Nanobody design against a DinB-like protein from Spirosoma rhododendri

The surface covered by the nanobody had two parts: the short helix and loop at the target's N-terminus, and a helix near its C-terminus that presents nonpolar side chains among charged and polar ones. The target was a DinB-like domain-containing protein from Spirosoma rhododendri, possibly one domain of it. All structures and outcomes here were computed, and none was measured experimentally.

Target sequence: MDPLRHPIGTWQPQESYTLADIKQLVDQIRTLPDVYALVLADATPNDLQKQYRPGSWTVRQLIHHVADIHMLHFMRLKNALVNPGTPGILVDMDGWAALNEAQNAPVTDSLTMLKGIHQRIAFLAGSLQPEDLAVSYYHPIRQRDLTIPQALSMTVWHGEHHLAHIRLAMQSA

Starting nanobody sequence: EVQLVESGGGLVQAGGSLRLSCVASGITLKNAIVAWYRQPPGNERDWVATILGNIIFYADSVKGRFTVSRDNAKNTLYLQMNSLEPEDTATYYCWDFPGQIWGQGTLVTVSS

Predicted complex (target, then binder):
Amino acid sequence: MDPLRHPIGTWQPQESYTLADIKQLVDQIRTLPDVYALVLADATPNDLQKQYRPGSWTVRQLIHHVADIHMLHFMRLKNALVNPGTPGILVDMDGWAALNEAQNAPVTDSLTMLKGIHQRIAFLAGSLQPEDLAVSYYHPIRQRDLTIPQALSMTVWHGEHHLAHIRLAMQSA
Amino acid sequence: EVQLVESGGGLVQAGGSLRLSCVASGITLKNAIVAWYRQPPGNERDWVATILGNIIFYADSVKGRFTVSRDNAKNTLYLQMNSLEPEDTATYYCWDFPGQIWGQGTLVTVSS
């Protein structure tokens, strides 16, 4: 257990989700980009270079990572609905974060991207039929199937997880 | 230097309630990022809850039963524990993320 790596604990999906649970997840997904924008609104260039622990990604890398991974989450959701049971797409997250683009691109680009992706995810999730809720894909790293509601909960957790990292980094000297 | 002192632990019967306190010095809790952890006898420390500004996150095992609150005037963090179960028996610690410091812990024993 490492508080700095998992400041809000690990992702713990429910075994099943009610319609009310799904509505709550959709609301969280819809609003999360605005929370990121608010937290970063006062960030100085020096703030964007801060880390939440020695050797971690910077604030700048974190927001680019969140936008990238939530784009991937959106693609996994769509592919699961069209081709159920196939393995989810994997990426080299450390390799992506090491790119010059991830280390230097404007954070506003990823804030804009995140807003658009989350609006698309929220629309997709809000239009699901009851039979879609049991649809799943295989997550090779987690070595398990994820249903559509479980995958949505992973997006919410991941966004809040890295928001916590950003808040921790912003409080460092 | 940052110091965290937990108190309020004790023996309580299953179904009962208890409120723990974490008094901070050397930091101002109003803007702090702090957490509650617990260590059951013979086990590793488990995450319980984290306060990030105005947002509070809870472990699934305590959701709906435990509530975190803060009194800025007293620079104190609280953990209200309701509907206690024997599995909640542990030494409870607060943790300050910026200072990377643990409190001394307060023992909670829940009898069946």
């Amino acid at each position: 257990m490492d508080p700095l790596r998992h400041p809000i604990g690990t992702w713990q999906p429910q075994e099943s989700y009610t319609l009310a649970d799904i509505k709550q997840l959709v609301d969280q997904i819809r609003t999360l980009p605005d929370v990121y924008a608010l937290v970063l609104a006062d960030a100085t260039p020096n703030d964007l270079q801060k880390q939440y622990r020695p050797g971690s990604w910077t604030v700048r890398q974190l927001i680019h990572h969140v936008a990238d991974i939530h784009m991937l989450h959106f693609m996994r959701l769509k592919n699961a609905l069209v081709n159920p049971g196939t393995p989810g797409i994997l990426v080299d997250m450390d390799g992506w974060a090491a790119l010059n683009e991830a280390q230097n691109a404007p954070v506003t680009d990823s804030l804009t991207m995140l807003k658009g992706i989350h609006q698309r995810i929220a629309f997709l999730a809000g239009s699901l039929q009851p039979e879609d809720l049991a649809v799943s894909y295989y997550h090779p790293i987690r070595q398990r199937d994820l249903t559509i509601p479980q995958a949505l909960s992973m997006t919410v957790w991941h966004g809040e997880h890295h928001l916590a990292h950003i808040r921790l980094a912003m409080q460092s000297a | 230097e940052v110091q965290l002192v937990e108190s309020g632990g004790g023996l309580v019967q299953a179904g009962g309630s208890l409120r723990l306190s974490c008094v901070a010095s050397g930091i101002t809790l109003k803007n702090a990022i702090v957490a509650w952890y617990r260590q059951p006898p013979g086990n590793e420390r488990d995450w319980v809850a984290t306060i990030l500004g105005n947002i509070i996150f809870y472990a699934d095992s305590v959701k709906g039963r435990f509530t975190v609150s803060r009194d800025n005037a007293k620079n104190t963090l609280y953990l209200q524990m309701n509907s206690l179960e024997p599995e909640d028996t542990a030494t409870y610690y607060c943790w300050d993320f910026p200072g990377q410091i643990w409190g001394q812990g307060t023992l909670v024993t829940v009898s069946s």

Numbering runs sequentially along each chain, without an antibody scheme. At the start, the nanobody's framework lay against target Met1, Pro3, Ile8, Gly9 and Gln12. CDR1 met the C-terminal helix at Arg167, Leu168 and Gln171, while CDR2 and CDR3 reached both parts of the surface. Each trial mutated the working design, meaning the best one so far, and was compared with it.

In trial 1, F97W in CDR3 was predicted to be deleterious. The nanobody's Phe97 had rested against target Pro3, Pro7 and Leu168, linking the two parts of the site. With tryptophan, the complex could not be modelled reliably, perhaps because the larger ring did not fit between them.

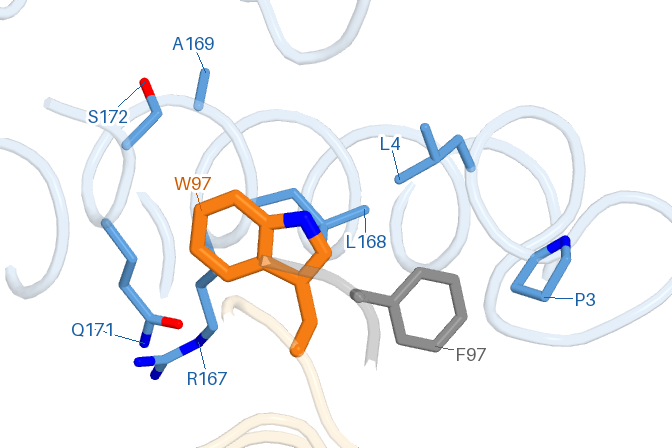
F97W near target Pro3, Leu4 and Leu168, with the old side chain in gray, the new one in orange and target residues in blue. Each close-up shows one of several predicted models, with close polar atoms joined by dashes; the text goes by what most predictions agree on, which may be fewer bonds.

G53D in CDR2, trial 2, was computed to be favorable. Glycine had made no lasting contact, whereas aspartate formed a salt bridge with target Arg167. Pairing with that positive charge probably explained the gain, and Asp53 entered the working design.

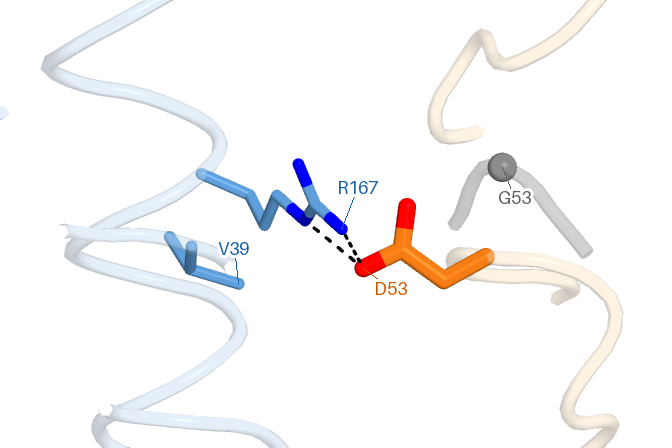
G53D with target Val39 and Arg167.

Trial 3 made L52A in CDR2, which was predicted to be highly damaging. The nanobody's Leu52 had packed against target Ala164 and Arg167, and the variant had no dependable binding position. A methyl group was probably too short to cover that stretch of helix.

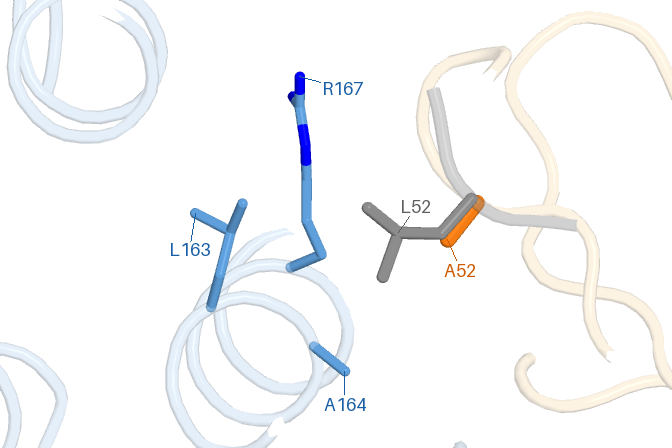
L52A, overlaid on the earlier design's pose, with target Leu163, Ala164 and Arg167.

L52G, in trial 4, was computed to be strongly unfavorable. The nanobody's placement was again uncertain. Glycine offered no side chain to target Ala164 and Arg167, and may also have loosened CDR2.

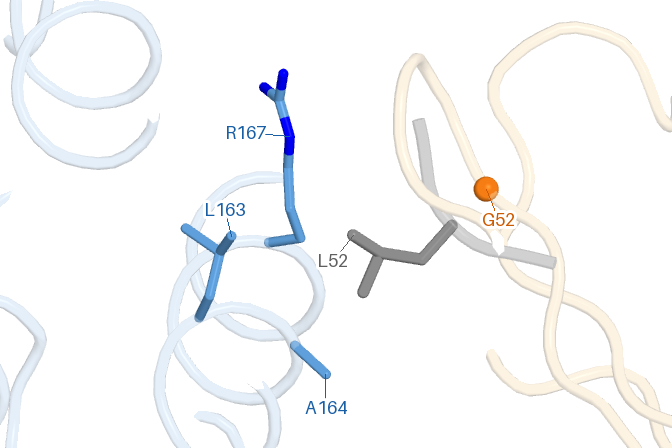
L52G beside target Leu163, Ala164 and Arg167.

Trial 5 introduced F57H in CDR2, and this was predicted to be beneficial. Histidine touched target Ile8 and Glu160 just as phenylalanine had, so the contacts did not explain the gain. A more polar ring may have suited the acidic neighbor. His57 was kept.

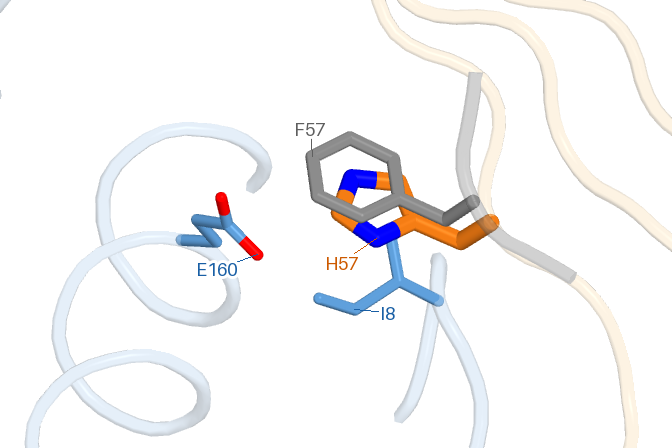
F57H with target Ile8 and Glu160.

The pair L52P+D53S in trial 6 was predicted to be severely deleterious. It replaced both the leucine lying on target Ala164 and the aspartate paired with Arg167, and no trustworthy complex emerged. Proline also restricts the backbone, but the effects of the two mutations could not be separated.

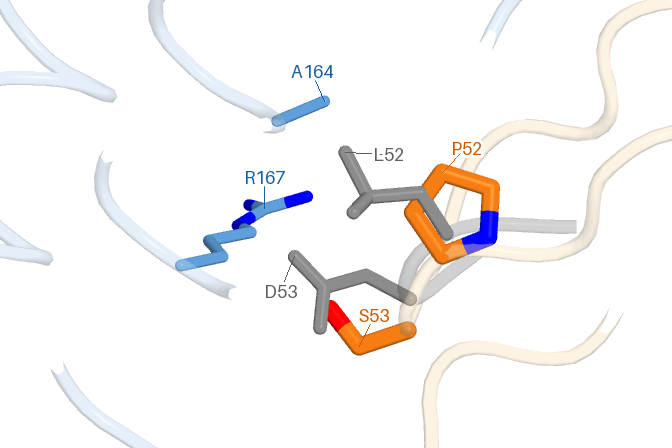
L52P+D53S near target Ala164 and Arg167.

Trial 7 returned to F97W, now alongside Asp53 and His57, and it was computed to be very unfavorable. The binding position was once more unresolved. The CDR2 gains evidently did not compensate for replacing the phenyl ring on target Pro3, Pro7 and Leu168.

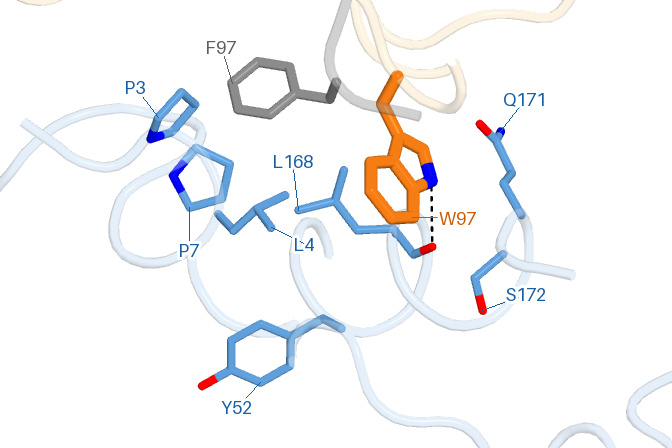
F97W among target Pro3, Leu4, Pro7 and Leu168.

F97L was predicted to be deleterious in trial 8. Leucine still met target Pro7 and Leu168 but no longer reached Pro3. The nanobody's Pro98 gained contact with Leu168, which apparently did not make up for the flat ring's wider reach.

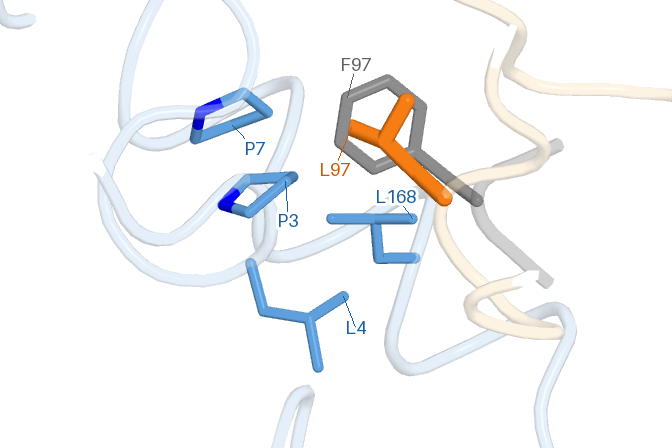
F97L with target Pro3, Leu4, Pro7 and Leu168.

In trial 9, D53N+Q100S was predicted to be highly damaging. The nanobody's Asp53 had paired with target Arg167, while Gln100 in CDR3 had only grazed target Leu4. The variant could not be placed with confidence. Loss of the negative charge was the likelier cause, though neither mutation was tried alone.

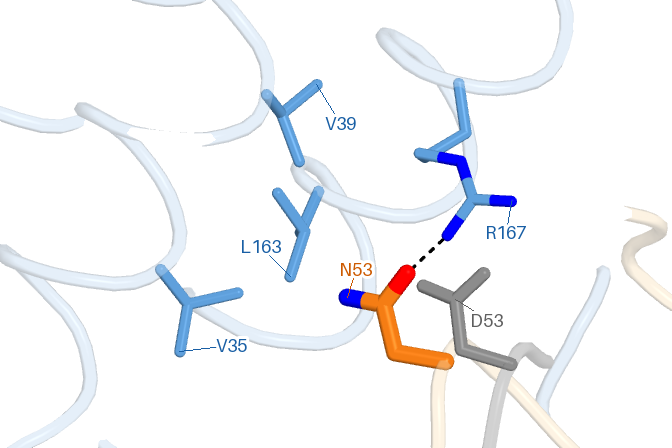
D53N near target Val35, Val39, Leu163 and Arg167.

Trial 10, I55R in CDR2, was predicted to be advantageous. Isoleucine had no consistent partner, but arginine formed a salt bridge with target Glu160 and lay against Leu163. Its long hydrocarbon stem and charged tip seemed to suit a leucine next to an acid. Arg55 joined the working design.

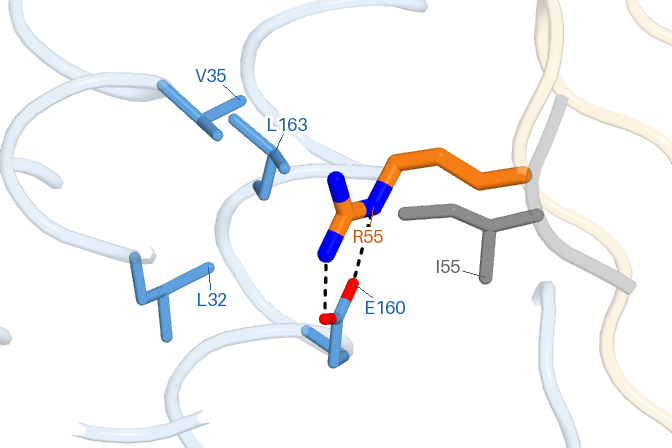
I55R with target Leu32, Val35, Glu160 and Leu163.

L52W followed in trial 11 and was computed to be strongly unfavorable. Tryptophan retained the contacts with target Ala164 and Arg167 and added Leu163, so lost contacts could not account for the result. Its bulk may have fitted poorly against the helix.

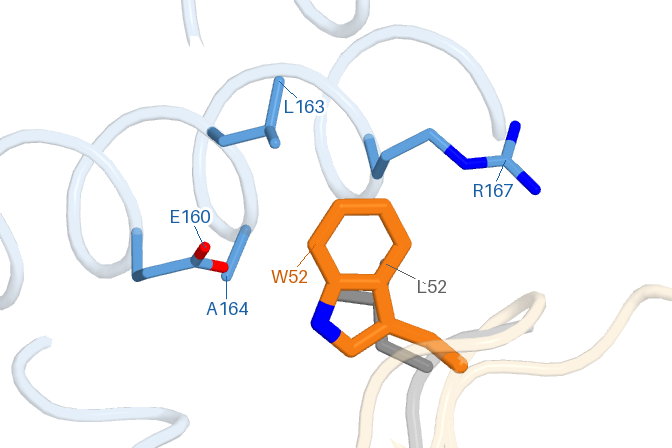
L52W against target Glu160, Leu163, Ala164 and Arg167.

In trial 12, L52K was predicted to be severely deleterious. No reliable binding arrangement was found. Lysine would have put a flexible, positive side chain where leucine had covered target Ala164, close to the equally positive Arg167.

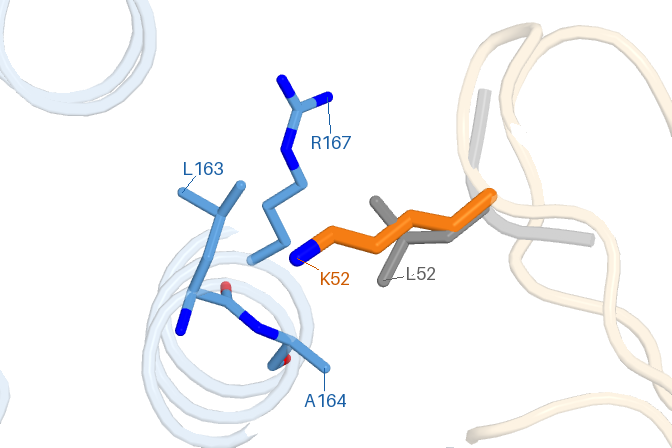
L52K, overlaid on the earlier design's pose, beside target Leu163, Ala164 and Arg167.

R55G, tested in trial 13, was predicted to be highly damaging. The salt bridge to target Glu160 and the packing on Leu163 disappeared. The nanobody also shifted, and its Thr50 lost contact with target Ile8, suggesting that arginine had helped hold CDR2 in place.

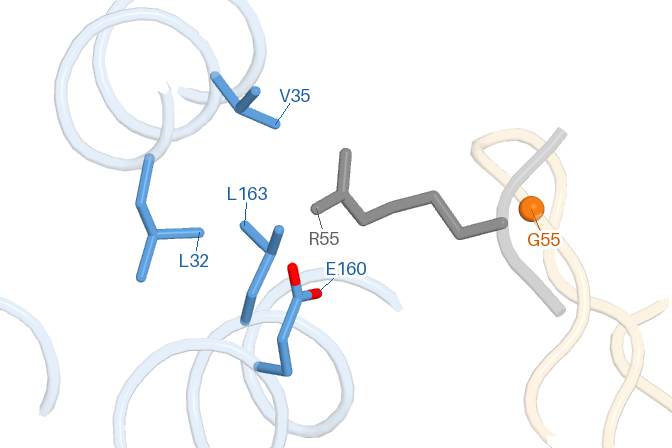
R55G with target Leu32, Val35, Glu160 and Leu163.

Trial 14 combined V34L+P98N and was computed to be favorable. In CDR3, proline had only brushed target Gln171, whereas asparagine lay against it and formed a hydrogen bond, as two amides readily can. Position 34 in CDR1 had no steady target contact before or after. The new bond was a plausible cause, but neither mutation was isolated. Both were carried forward.

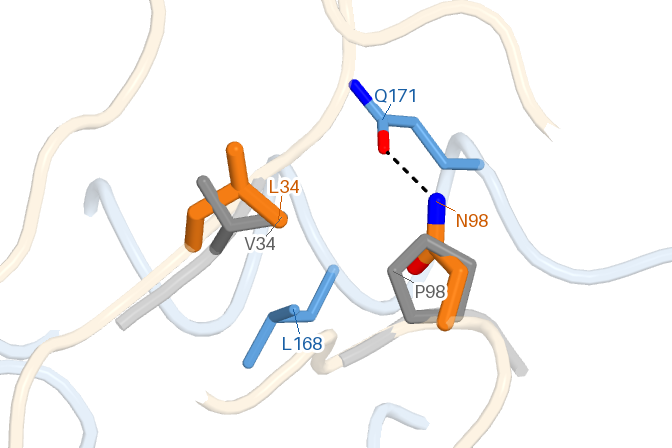
V34L+P98N, drawn with target Leu168 and Gln171.

L52G was repeated in trial 15 and was predicted to be strongly deleterious. Even with Arg55 and Asn98 present, the complex was uncertain. The added polar contacts apparently could not stand in for leucine on target Ala164 and Arg167.

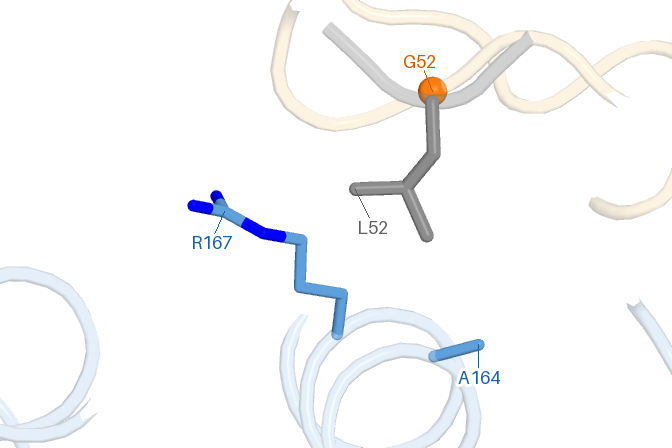
L52G, overlaid on the earlier design's pose, with target Ala164 and Arg167.

Trial 16 revisited F97L, which was computed to be unfavorable. Leucine again kept target Pro7 and Leu168 and missed Pro3. The nanobody's Asn98 also lost its hydrogen bond to Gln171, and its Trp102 came away from Pro3. The phenyl ring thus seemed to help position its neighbors.

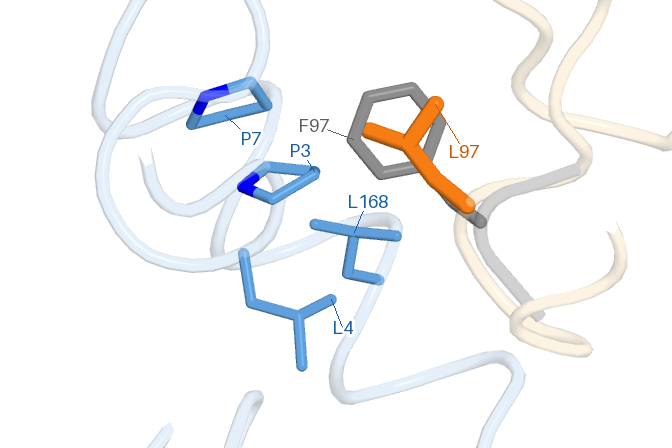
F97L near target Pro3, Leu4, Pro7 and Leu168.

In trial 17, F97V was predicted to be very damaging. Valine touched only target Leu168, and the nanobody's Trp102 again lost Pro3. The larger penalty than with leucine was consistent with a shorter side chain failing to reach either target proline.

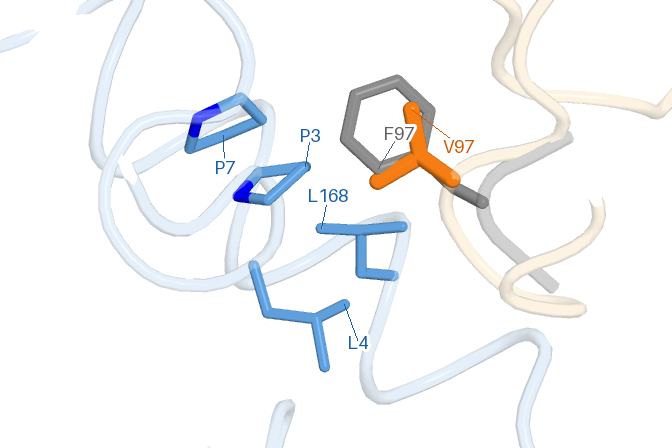
F97V with target Pro3, Leu4, Pro7 and Leu168.

R55F, in trial 18, was predicted to be deleterious. In the working design, arginine lay on target Val35 and Leu163 and paired with Glu160. Phenylalanine made no persistent contact, so nonpolar bulk alone appeared unable to replace a long, charged side chain.

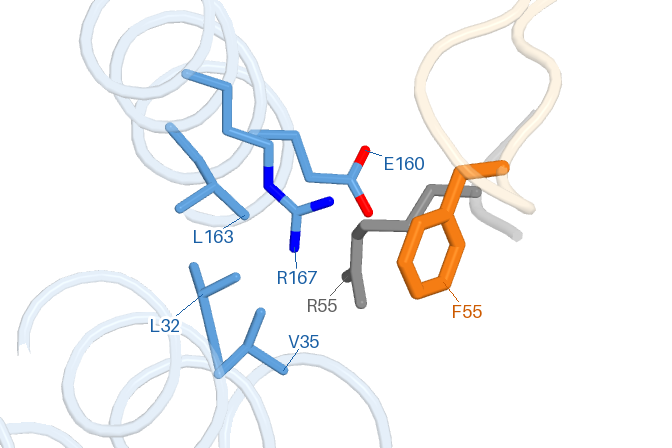
R55F among target Leu32, Val35, Glu160, Leu163 and Arg167.

The best design overall came from trial 14 and carried V34L+G53D+I55R+F57H+P98N. It was predicted to be far better than the starting nanobody, and its interface was modelled with confidence.

Final nanobody sequence: EVQLVESGGGLVQAGGSLRLSCVASGITLKNAILAWYRQPPGNERDWVATILDNRIHYADSVKGRFTVSRDNAKNTLYLQMNSLEPEDTATYYCWDFNGQIWGQGTLVTVSS

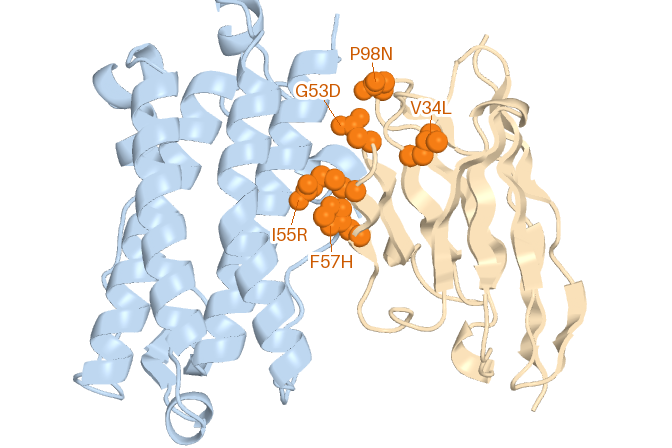
The whole final complex, with the target in pale blue, the nanobody in pale orange and side chains that differ from the start as orange spheres.

Against this target, the predictions favored two closely fitted nonpolar side chains on the nanobody: Leu52 over target Ala164 and Arg167, and Phe97 across target Pro3, Pro7 and Leu168. Around them, they favored partners for the charges on the C-terminal helix, with the nanobody's Asp53 facing Arg167 and its Arg55 facing Glu160. At position 57, histidine was preferred to phenylalanine beside target Ile8 and Glu160. Asn98 supplied an amide for target Gln171, although its benefit was seen only together with Leu34. The nanobody's Asn31, Ile33, Tyr37, Arg45, Trp47, Thr50, Asp60, Trp95 and Trp102 also contacted the target but were never varied.

The predictions argued against shrinking, enlarging or putting a positive charge at position 52, against tryptophan or smaller aliphatic residues at 97, and against glycine or phenylalanine in place of Arg55. Removing the charge at 53 also looked risky, though it was only tried alongside other mutations.